Biochemist: The binder covers a loop-rich surface of an NlpC/P60 domain-containing protein from Geobacteraceae, and is itself a 72-residue minibinder.

The target sequence is: MKYVLLLLLSLLLFARPSSGGELSRFAVAVGPVPVLNTPDPRAVFGGHDGRTLAVDRCGQLRTLEFVALPGTLFTILEELAVPTGAVYRVTSADYSYPSRSGYYIDSRLVHLKETRLPERVRRLPGREEIVARLEGMAGLPYVWGGNIPTGVEALLQLYPPAGHLDQAGRRRWQLSGVDCSGLLYAATDGFTPRNTSSLVGYGSPVVVAGRSVRQIVDCLAPLDLIAWPGHVLVVLDRERIIESRLDCAHPERGVVISPLGERLKVIMATRRPVDRLSADPGTAAREFVVRRWFRVPFPTHLIP

The starting binder is: MEKWELIAVNYIDQVIRYTFQSDKGRSAKAYQPGDDGVEVDLDLKWTFLPIEDIDELTFEEVGEKVIEFLNQ

In silico complex, binder last:
């Protein structure tokens, strides 16, 4: 009796599931999926009154990291119960920017899968098509974390505003617009890296160190990136450059086409051209690089 | 007393983001979009923290000012 009870108690203490027996869970985006840096999307879209977006003084929803494209594969690290179902804490190969506080998606925007599926198919459009798409985005507002130019319509359904919104309010609720790197991400159907932290090392360097404005312009080709920590511009041709940038006084003036030489002169008034950013962040903040990433197509994804 | 630590500094799309974690498992973020201070997000409660001459400060010095604020 005594030894049997001790043995049974020991078996009960060791009968818990093995930690190595956890199954990874996956989810696939069925449409655009806002990826947040907070586990509380209801507080972001509507707040306590159902009418308020969680924005800063500049009117930007800083909790948005990016908008995952349809077919994006997520690995689920954690499931959080909420009144509308669940919020998943996730990782994705489409967003390699590290976070110690986590990334979160609404379970209603994905299909849950028990097995790993193939990654989202990435098809690089032709150069002329990318340039035309970039041009077509001129005049769009800047949206922090944005990469769906027309917005995420599903947000109005998942988080319906408690009151009337005018057209501008509905566009803000839908995250309609693009941020600086979201501009190129949208134009390439999500082929390019989503963040400037990756774009400053993307492709091959264009040698620019010690060169004048004119010398740099003469080296540039369509789709070359002028980049530094926190910003990127895209060359359209030798005369024009495009970017999305935030002016808090005029957020509607996000995506702008500028004369290339004039814009580069403004950049070089405060930033030095280098072939590789300094390892020191304070020094790198006053530098820029030029990256050439587009090659004459040798298609890598001809058949999905 | 809750102790906050600056655990990351990142350049993200025209802003510097500071990420903080407390010894009680709470998380906070501060966003430096310009030269007048930072926007502090603690549990989706946004507060602007003015910081004079922020462009002249190190990331650690900015982080210390935010930690002082978080401990109020």
């Amino acid at each position: 009796m005594k030894y049997v009870l001790l043995l049974l108690l020991s078996l009960l203490l060791f009968a818990r599931p093995s930690s190595g027996g956890e199954l990874s869970r996956f989810a696939v985006a069925v449409g655009p999926v806002p990826v947040l840096n907070t586990p509380d999307p209801r507080a972001v879209f509507g707040g306590h009154d159902g009418r308020t977006l969680a924005v800063d003084r500049c009117g930007q929803l800083r909790t948005l990291e990016f908008v995952a494209l349809p077919g994006t594969l997520f690995t689920i690290l954690e499931e959080l119960a909420v009144p509308t179902g669940a919020v998943y804490r996730v990782t994705s190969a489409d967003y390699s920017y590290p976070s110690r506080s986590g990334y979160y998606i609404d379970s209603r925007l994905v299909h849950l899968k028990e097995t790993r599926l193939p990654e989202r198919v990435r098809r690089l459009p032709g150069r002329e098509e990318i340039v035309a798409r970039l041009e077509g985005m001129a005049g769009l507002p800047y949206v922090w974390g944005g990469n769906i130019p027309t917005g995420v319509e599903a947000l109005l359904q998942l988080y319906p505003p408690a009151g009337h919104l005018d057209q501008a309010g509905r566009r803000r609720w839908q995250l309609s617009g693009v941020d600086c790197s979201g501009l190129l991400y949208a134009a390439t159907d999500g082929f390019t890296p989503r963040n400037t932290s990756s774009l400053v090392g993307y492709g091959s360097p264009v040698v620019v160190a010690g060169r004048s404005v004119r010398q740099i312009v003469d080296c540039l080709a369509p789709l070359d990136l002028i980049a530094w920590p926190g910003h990127v511009l895209v060359v359209l041709d030798r005369e024009r450059i495009i970017e999305s940038r935030l002016d808090c006084a005029h957020p509607e003036r996000g995506v702008v086409i500028s004369p290339l030489g004039e814009r580069l002169k403004v950049i070089m008034a405060t930033r030095r051209p280098v072939d590789r950013l300094s390892a020191d962040p304070g020094t790198a903040a006053r530098e820029f690089v030029v990256r050439r990433w587009f090659r004459v197509p040798f298609p890598t994804h001809l058949i999905p | 007393m809750e102790k906050w630590e600056l655990i990351a500094v990142n350049y993200i799309d025209q802003v510097i983001r500071y990420t903080f974690q407390s010894d009680k498992g709470r998380s906070a973020k501060a966003y430096q979009p310009g030269d007048d201070g930072v926007e502090v997000d603690l549990d989706l409660k946004w507060t602007f923290l003015p910081i004079e001459d922020i462009d002249e400060l190190t990331f650690e010095e900015v982080g210390e000012k935010v930690i002082e604020f978080l401990n109020q």

What does that surface offer?

Structural biologist: It presents aromatic rings, arginines and acidic side chains, which the binder meets with its strands and loops. All structures and binding outcomes here come from computation rather than measurement. Each mutant is compared with the working design, meaning the best so far.

Biochemist: True or false: with I7R/Y11Q, the binder no longer binds as well as the starting design.

Structural biologist: True, it is predicted to bind less well. Binder I7 lies against target R100, and binder Y11 against target P229 and A285, with a hydrogen bond to the P281 backbone. The mutant cannot be placed reliably. An arginine beside R100 may be repelled, but either edit could be responsible.

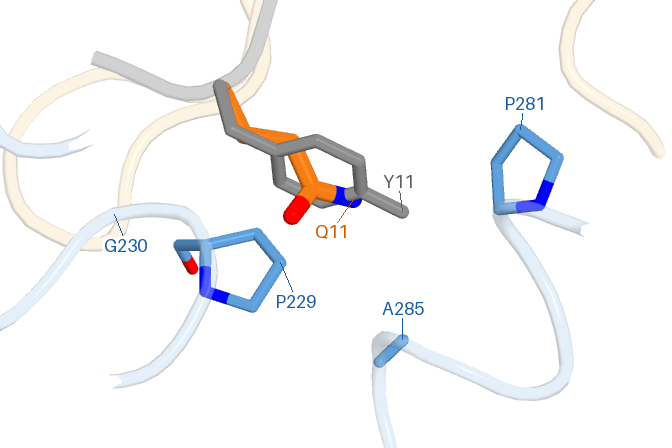
Y11Q, with the old side chain gray, the new one orange, and target P229, G230, P281 and A285 blue. Dashes in these pictures mark polar contacts in a single prediction; some don't hold up in repeat predictions, and the text doesn't count them.

Biochemist: What's R17L likely to do to binding?

Structural biologist: Likely diminish it greatly. Binder R17 forms a salt bridge with target E65, which leucine cannot make. No dependable binding arrangement emerges, suggesting that this charge pair is an anchor.

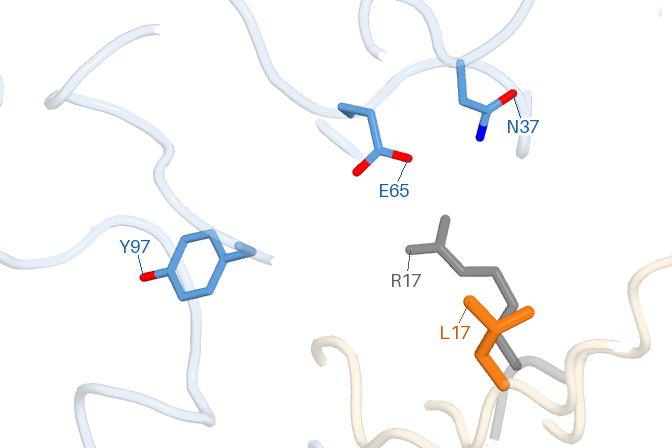
R17L beside target N37, E65 and Y97.

Biochemist: Does I12E weaken or strengthen the association?

Structural biologist: It is predicted to weaken it. Binder I12 rests against target W144. The mutant's placement is uncertain, but a carboxylate, which is costly to strip of water, probably suits that ring less than a hydrocarbon does.

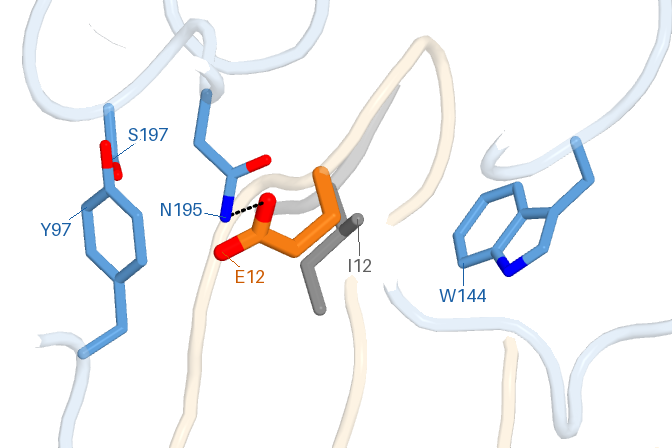
I12E near target Y97, W144, N195 and S197.

Biochemist: Is Y11K neutral as far as binding goes?

Structural biologist: Yes, about neutral in the predictions. Lysine keeps the contact with target P229 but loses those with A285 and the P281 backbone, so these appear dispensable. With no gain, the working design keeps Y11.

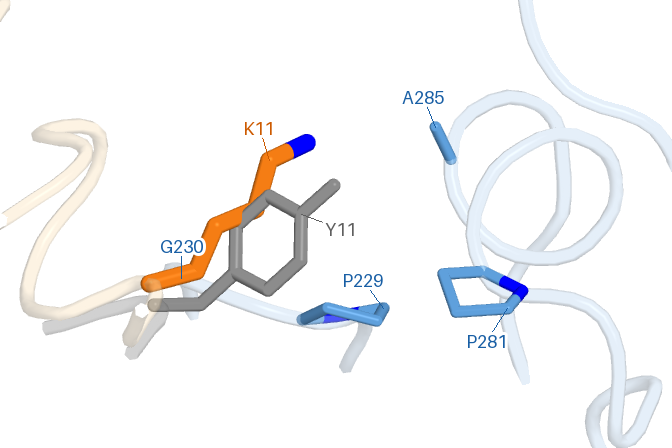
Y11K beside target P229, P281 and A285.

Biochemist: True or false: D36G/E39R binds less well than the working design.

Structural biologist: True, and the predicted loss is large. Binder D36 and E39 both form salt bridges with target R57. The mutant, which finds no convincing fit, removes one charge and reverses the other. That plausibly turns attraction into repulsion, though the edits' shares cannot be separated.

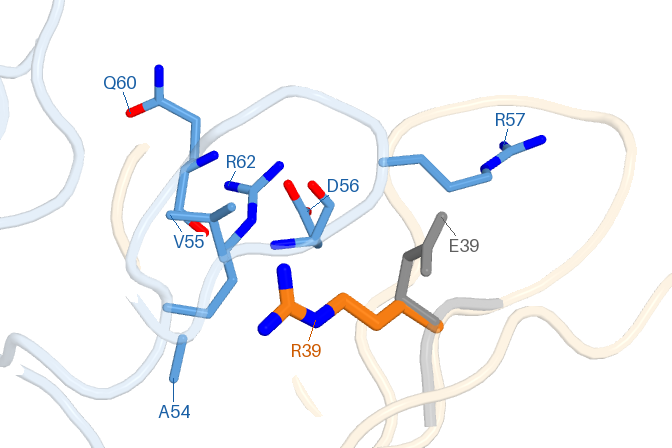
E39R, laid onto the earlier design's pose, near target D56, R57 and R62.

Biochemist: What's D13E likely to do?

Structural biologist: Likely nothing much. Binder D13 hydrogen-bonds to target Y142 and the C180 backbone, despite lying near the like-charged D179. Glutamate keeps those bonds and adds one to target S181, but the backbone bond to G230 goes. The changes may cancel, and D13 stays.

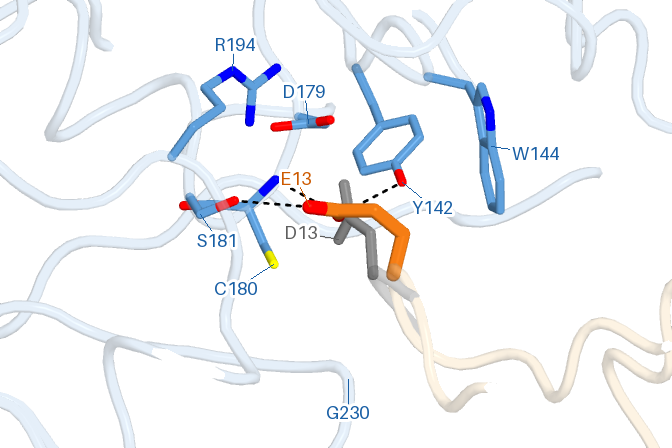
D13E among target Y142, D179, C180, S181 and G230.

Biochemist: Does E39D weaken or strengthen the association?

Structural biologist: It strengthens the modelled association, and joins the working design. The shorter acid keeps the salt bridge to target R57 and no longer rests against target D56, though it sits near that negative charge. These contacts don't readily explain the gain.

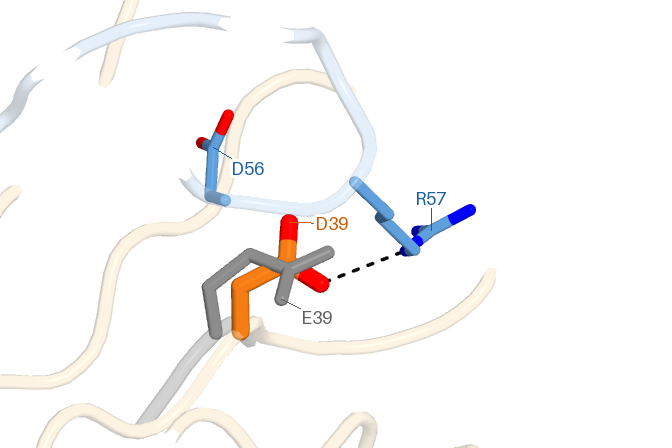
E39D beside target D56 and R57.

Biochemist: Is N10S/W46H a neutral change?

Structural biologist: No, it's predicted to be detrimental. Binder N10 hydrogen-bonds to target Y97, while binder W46 covers target V55, D56 and R62. Serine may be too short, or histidine too polar, but with paired edits and no trustworthy placement, both ideas are tentative.

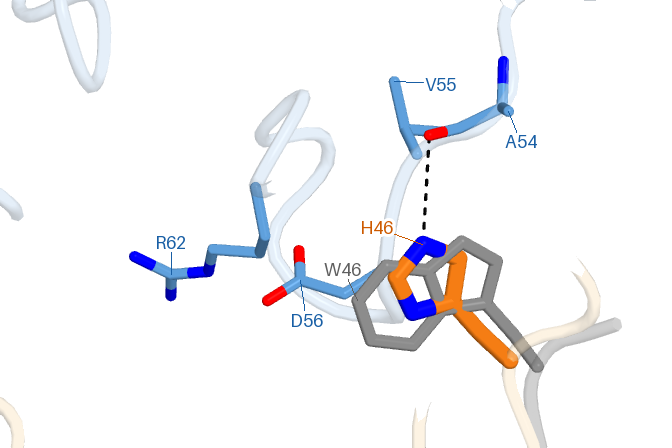
W46H near target A54, V55, D56 and R62.

Biochemist: True or false: with S27F, binding falls below that of the working design.

Structural biologist: False; it is expected to bind better now. Binder S27 only grazes target S101, whereas phenylalanine lies against both R100 and S101. The ring probably covers surface that serine cannot reach. F27 is carried forward.

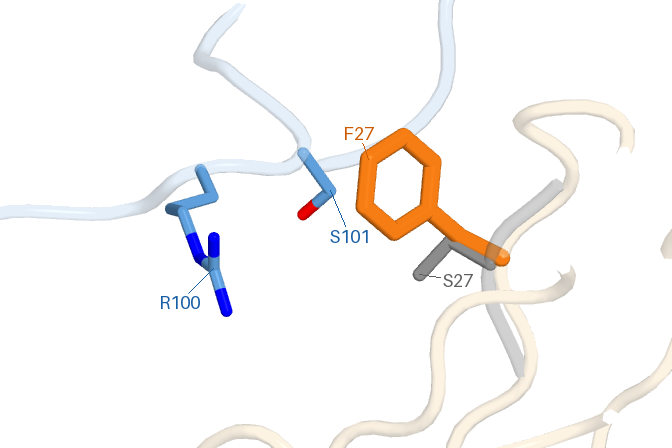
S27F beside target R100 and S101.

Biochemist: What's I7D/W46M likely to do to binding?

Structural biologist: Likely very little. Binder D7 stays against target R100 and adds a salt bridge to it. Binder M46 touches target D56 but gives up the tryptophan's contacts with V55 and R62. A gain may offset a loss, or both may be unimportant. Neither edit is kept.

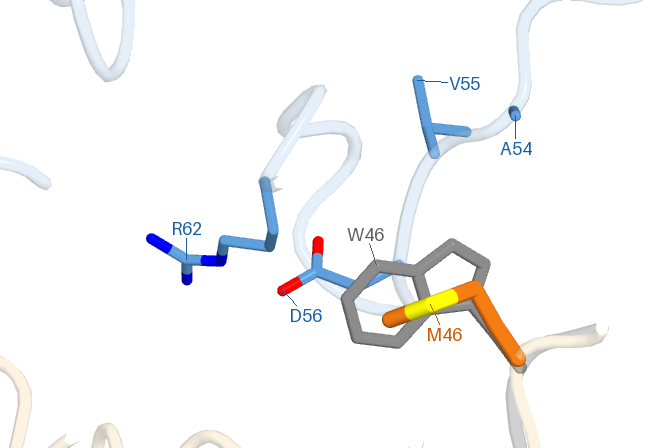
W46M near target A54, V55, D56 and R62.

Biochemist: Does D39H weaken or strengthen the association?

Structural biologist: It weakens it sharply in the predictions, leaving the binder's position unresolved. Binder D39 pairs with target R57, and histidine has no negative charge to offer. Together with the earlier mutant containing E39R, this suggests that the site favors an acid.

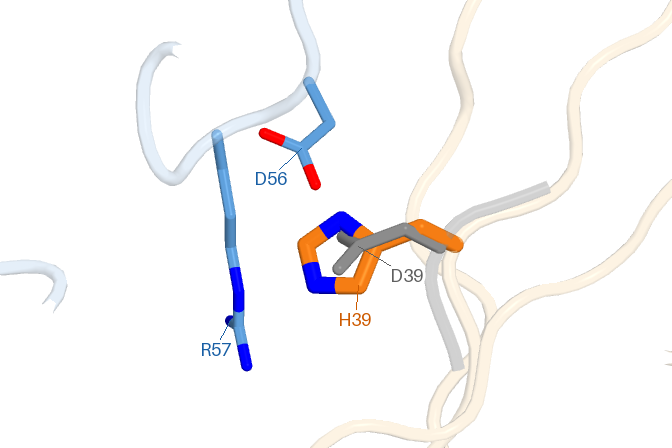
D39H beside target D56 and R57.

Biochemist: Is N10Q/W46F neutral for binding?

Structural biologist: No, it's predicted to be beneficial, and both edits are kept. Binder N10 has no consistent partner by now, whereas the longer Q10 reaches target Y97 and hydrogen-bonds to the P98 backbone. Binder F46 retains target V55, D56 and R62 and adds A54. Elsewhere, hydrogen bonds appear from the binder's Y11 backbone to target Y97, and from binder Q21 to target R100. Neither edit can be credited alone.

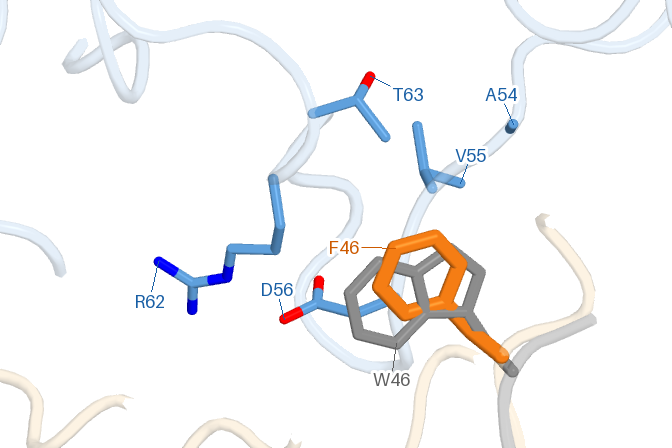
W46F among target A54, V55, D56, R62 and T63.

Biochemist: True or false: with D39E, the binder no longer binds as well.

Structural biologist: False; it is predicted to bind about as well. Both acids contact target D56 and R57, and glutamate makes a salt bridge to R57 that aspartate lacks in this working design. Aspartate's earlier advantage may therefore depend on the surrounding sequence. D39 stays.

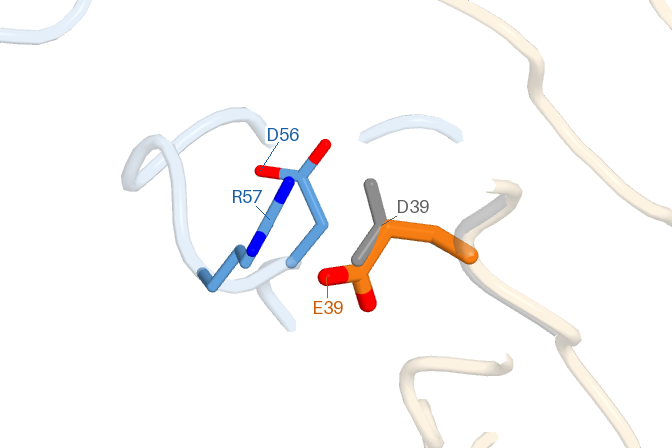
D39E beside target D56 and R57.

Biochemist: What's F27Y likely to do?

Structural biologist: Likely nothing appreciable. Either ring sits against target R100 and S101, and tyrosine adds a hydrogen bond to the R100 backbone. That bond may merely replace one to water, leaving the ring as the useful part. The working design keeps F27.

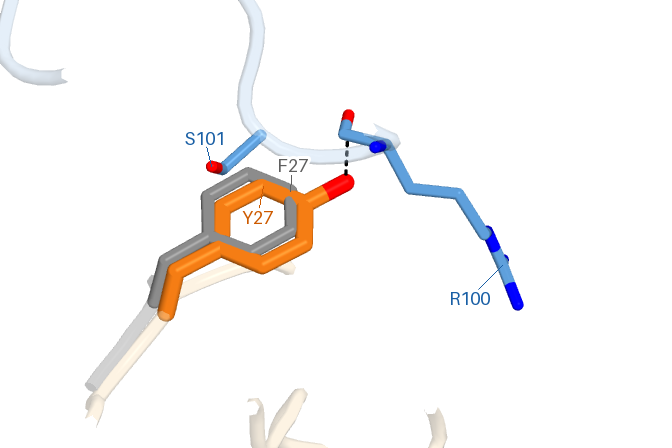
F27Y beside target R100 and S101.

Biochemist: Does D13N/L44K weaken or strengthen the association?

Structural biologist: It is predicted to weaken it greatly. Binder N13 replaces the like-charge encounter with target D179 with a hydrogen bond, but loses the bonds to Y142 and the C180 backbone. Binder L44 nestles against target T38, A43 and V44; lysine hydrogen-bonds to T38 but loses V44. Binder Q10, Y11 and I12 also lose contacts with target Y97. The cost could come from the altered hydrogen bonding, from a charge on a largely nonpolar patch, or from both.

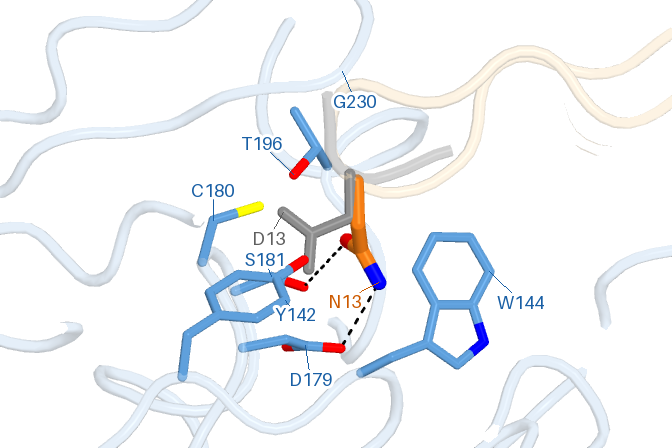
D13N among target Y142, W144, D179 and C180.

Biochemist: Is I12M/Q21E a neutral change?

Structural biologist: No, the computed effect is beneficial, and both edits enter the working design. Binder M12 keeps isoleucine's contact with target W144, though not with Y97. Binder E21 turns a hydrogen bond with target R100 into a salt bridge. Binder Q14 gains a hydrogen bond to the target's L246 backbone, while binder Q10 and Y11 lose their links to the target's Y97–P98 stretch. The new charge pair is a plausible cause, but no mutant isolates it.

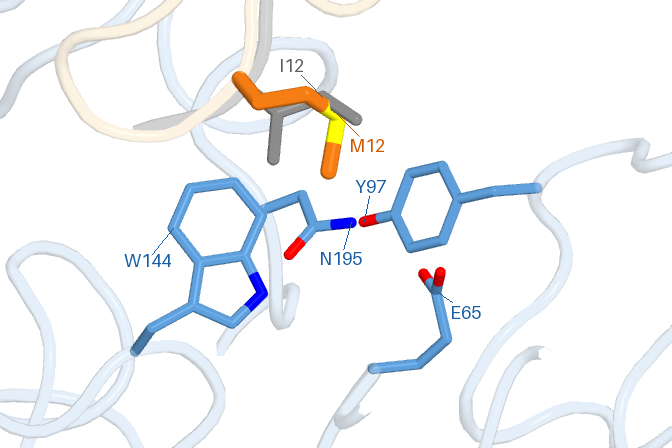
I12M near target E65, Y97, W144 and N195.

Biochemist: Which design comes out best overall?

Structural biologist: That one, which carries N10Q/I12M/Q21E/S27F/E39D/W46F. It is predicted to bind far better than the start, and its interface is modelled with confidence.

Its sequence is: MEKWELIAVQYMDQVIRYTFESDKGRFAKAYQPGDDGVDVDLDLKFTFLPIEDIDELTFEEVGEKVIEFLNQ

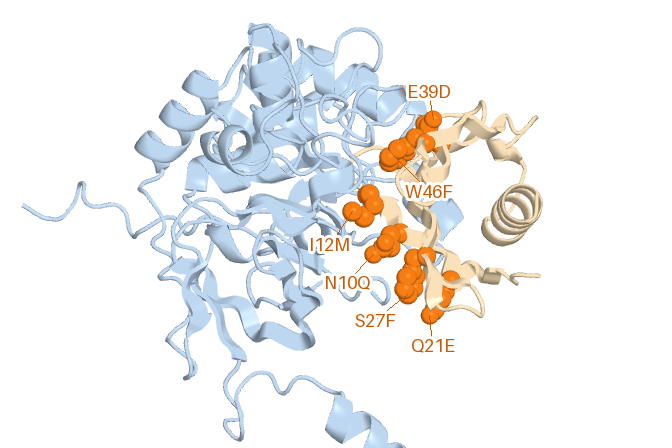
The final complex, with the target pale blue, the binder pale orange, and side chains that differ from the start as orange spheres.

Biochemist: So what does this target want from a binder?

Structural biologist: The predictions favor complementary charges: arginine at binder position 17 for target E65, and an acid at binder 39 for target R57. Acids at binder 36 and 21, facing target R57 and R100 respectively, fit that pattern, though the evidence comes from paired edits. At binder 13, either acid serves to hydrogen-bond with target Y142 and the C180 backbone.

They also favor nonpolar coverage: isoleucine or methionine at binder 12 against target W144, and an aromatic ring at binder 27 against target R100 and S101. Less certainly, phenylalanine suits binder 46, beside target A54 to D56, and leucine suits binder 44, beside target A43 and V44. Binder 11 accepts lysine as readily as tyrosine.

The predictions argue against removing the charge at binder 17 or 39 and against placing an acid at 12. Arginine at 7, histidine at 46, asparagine at 13 and lysine at 44 are suspect, but appear only alongside other edits. An added hydrogen bond does not by itself ensure better predicted binding.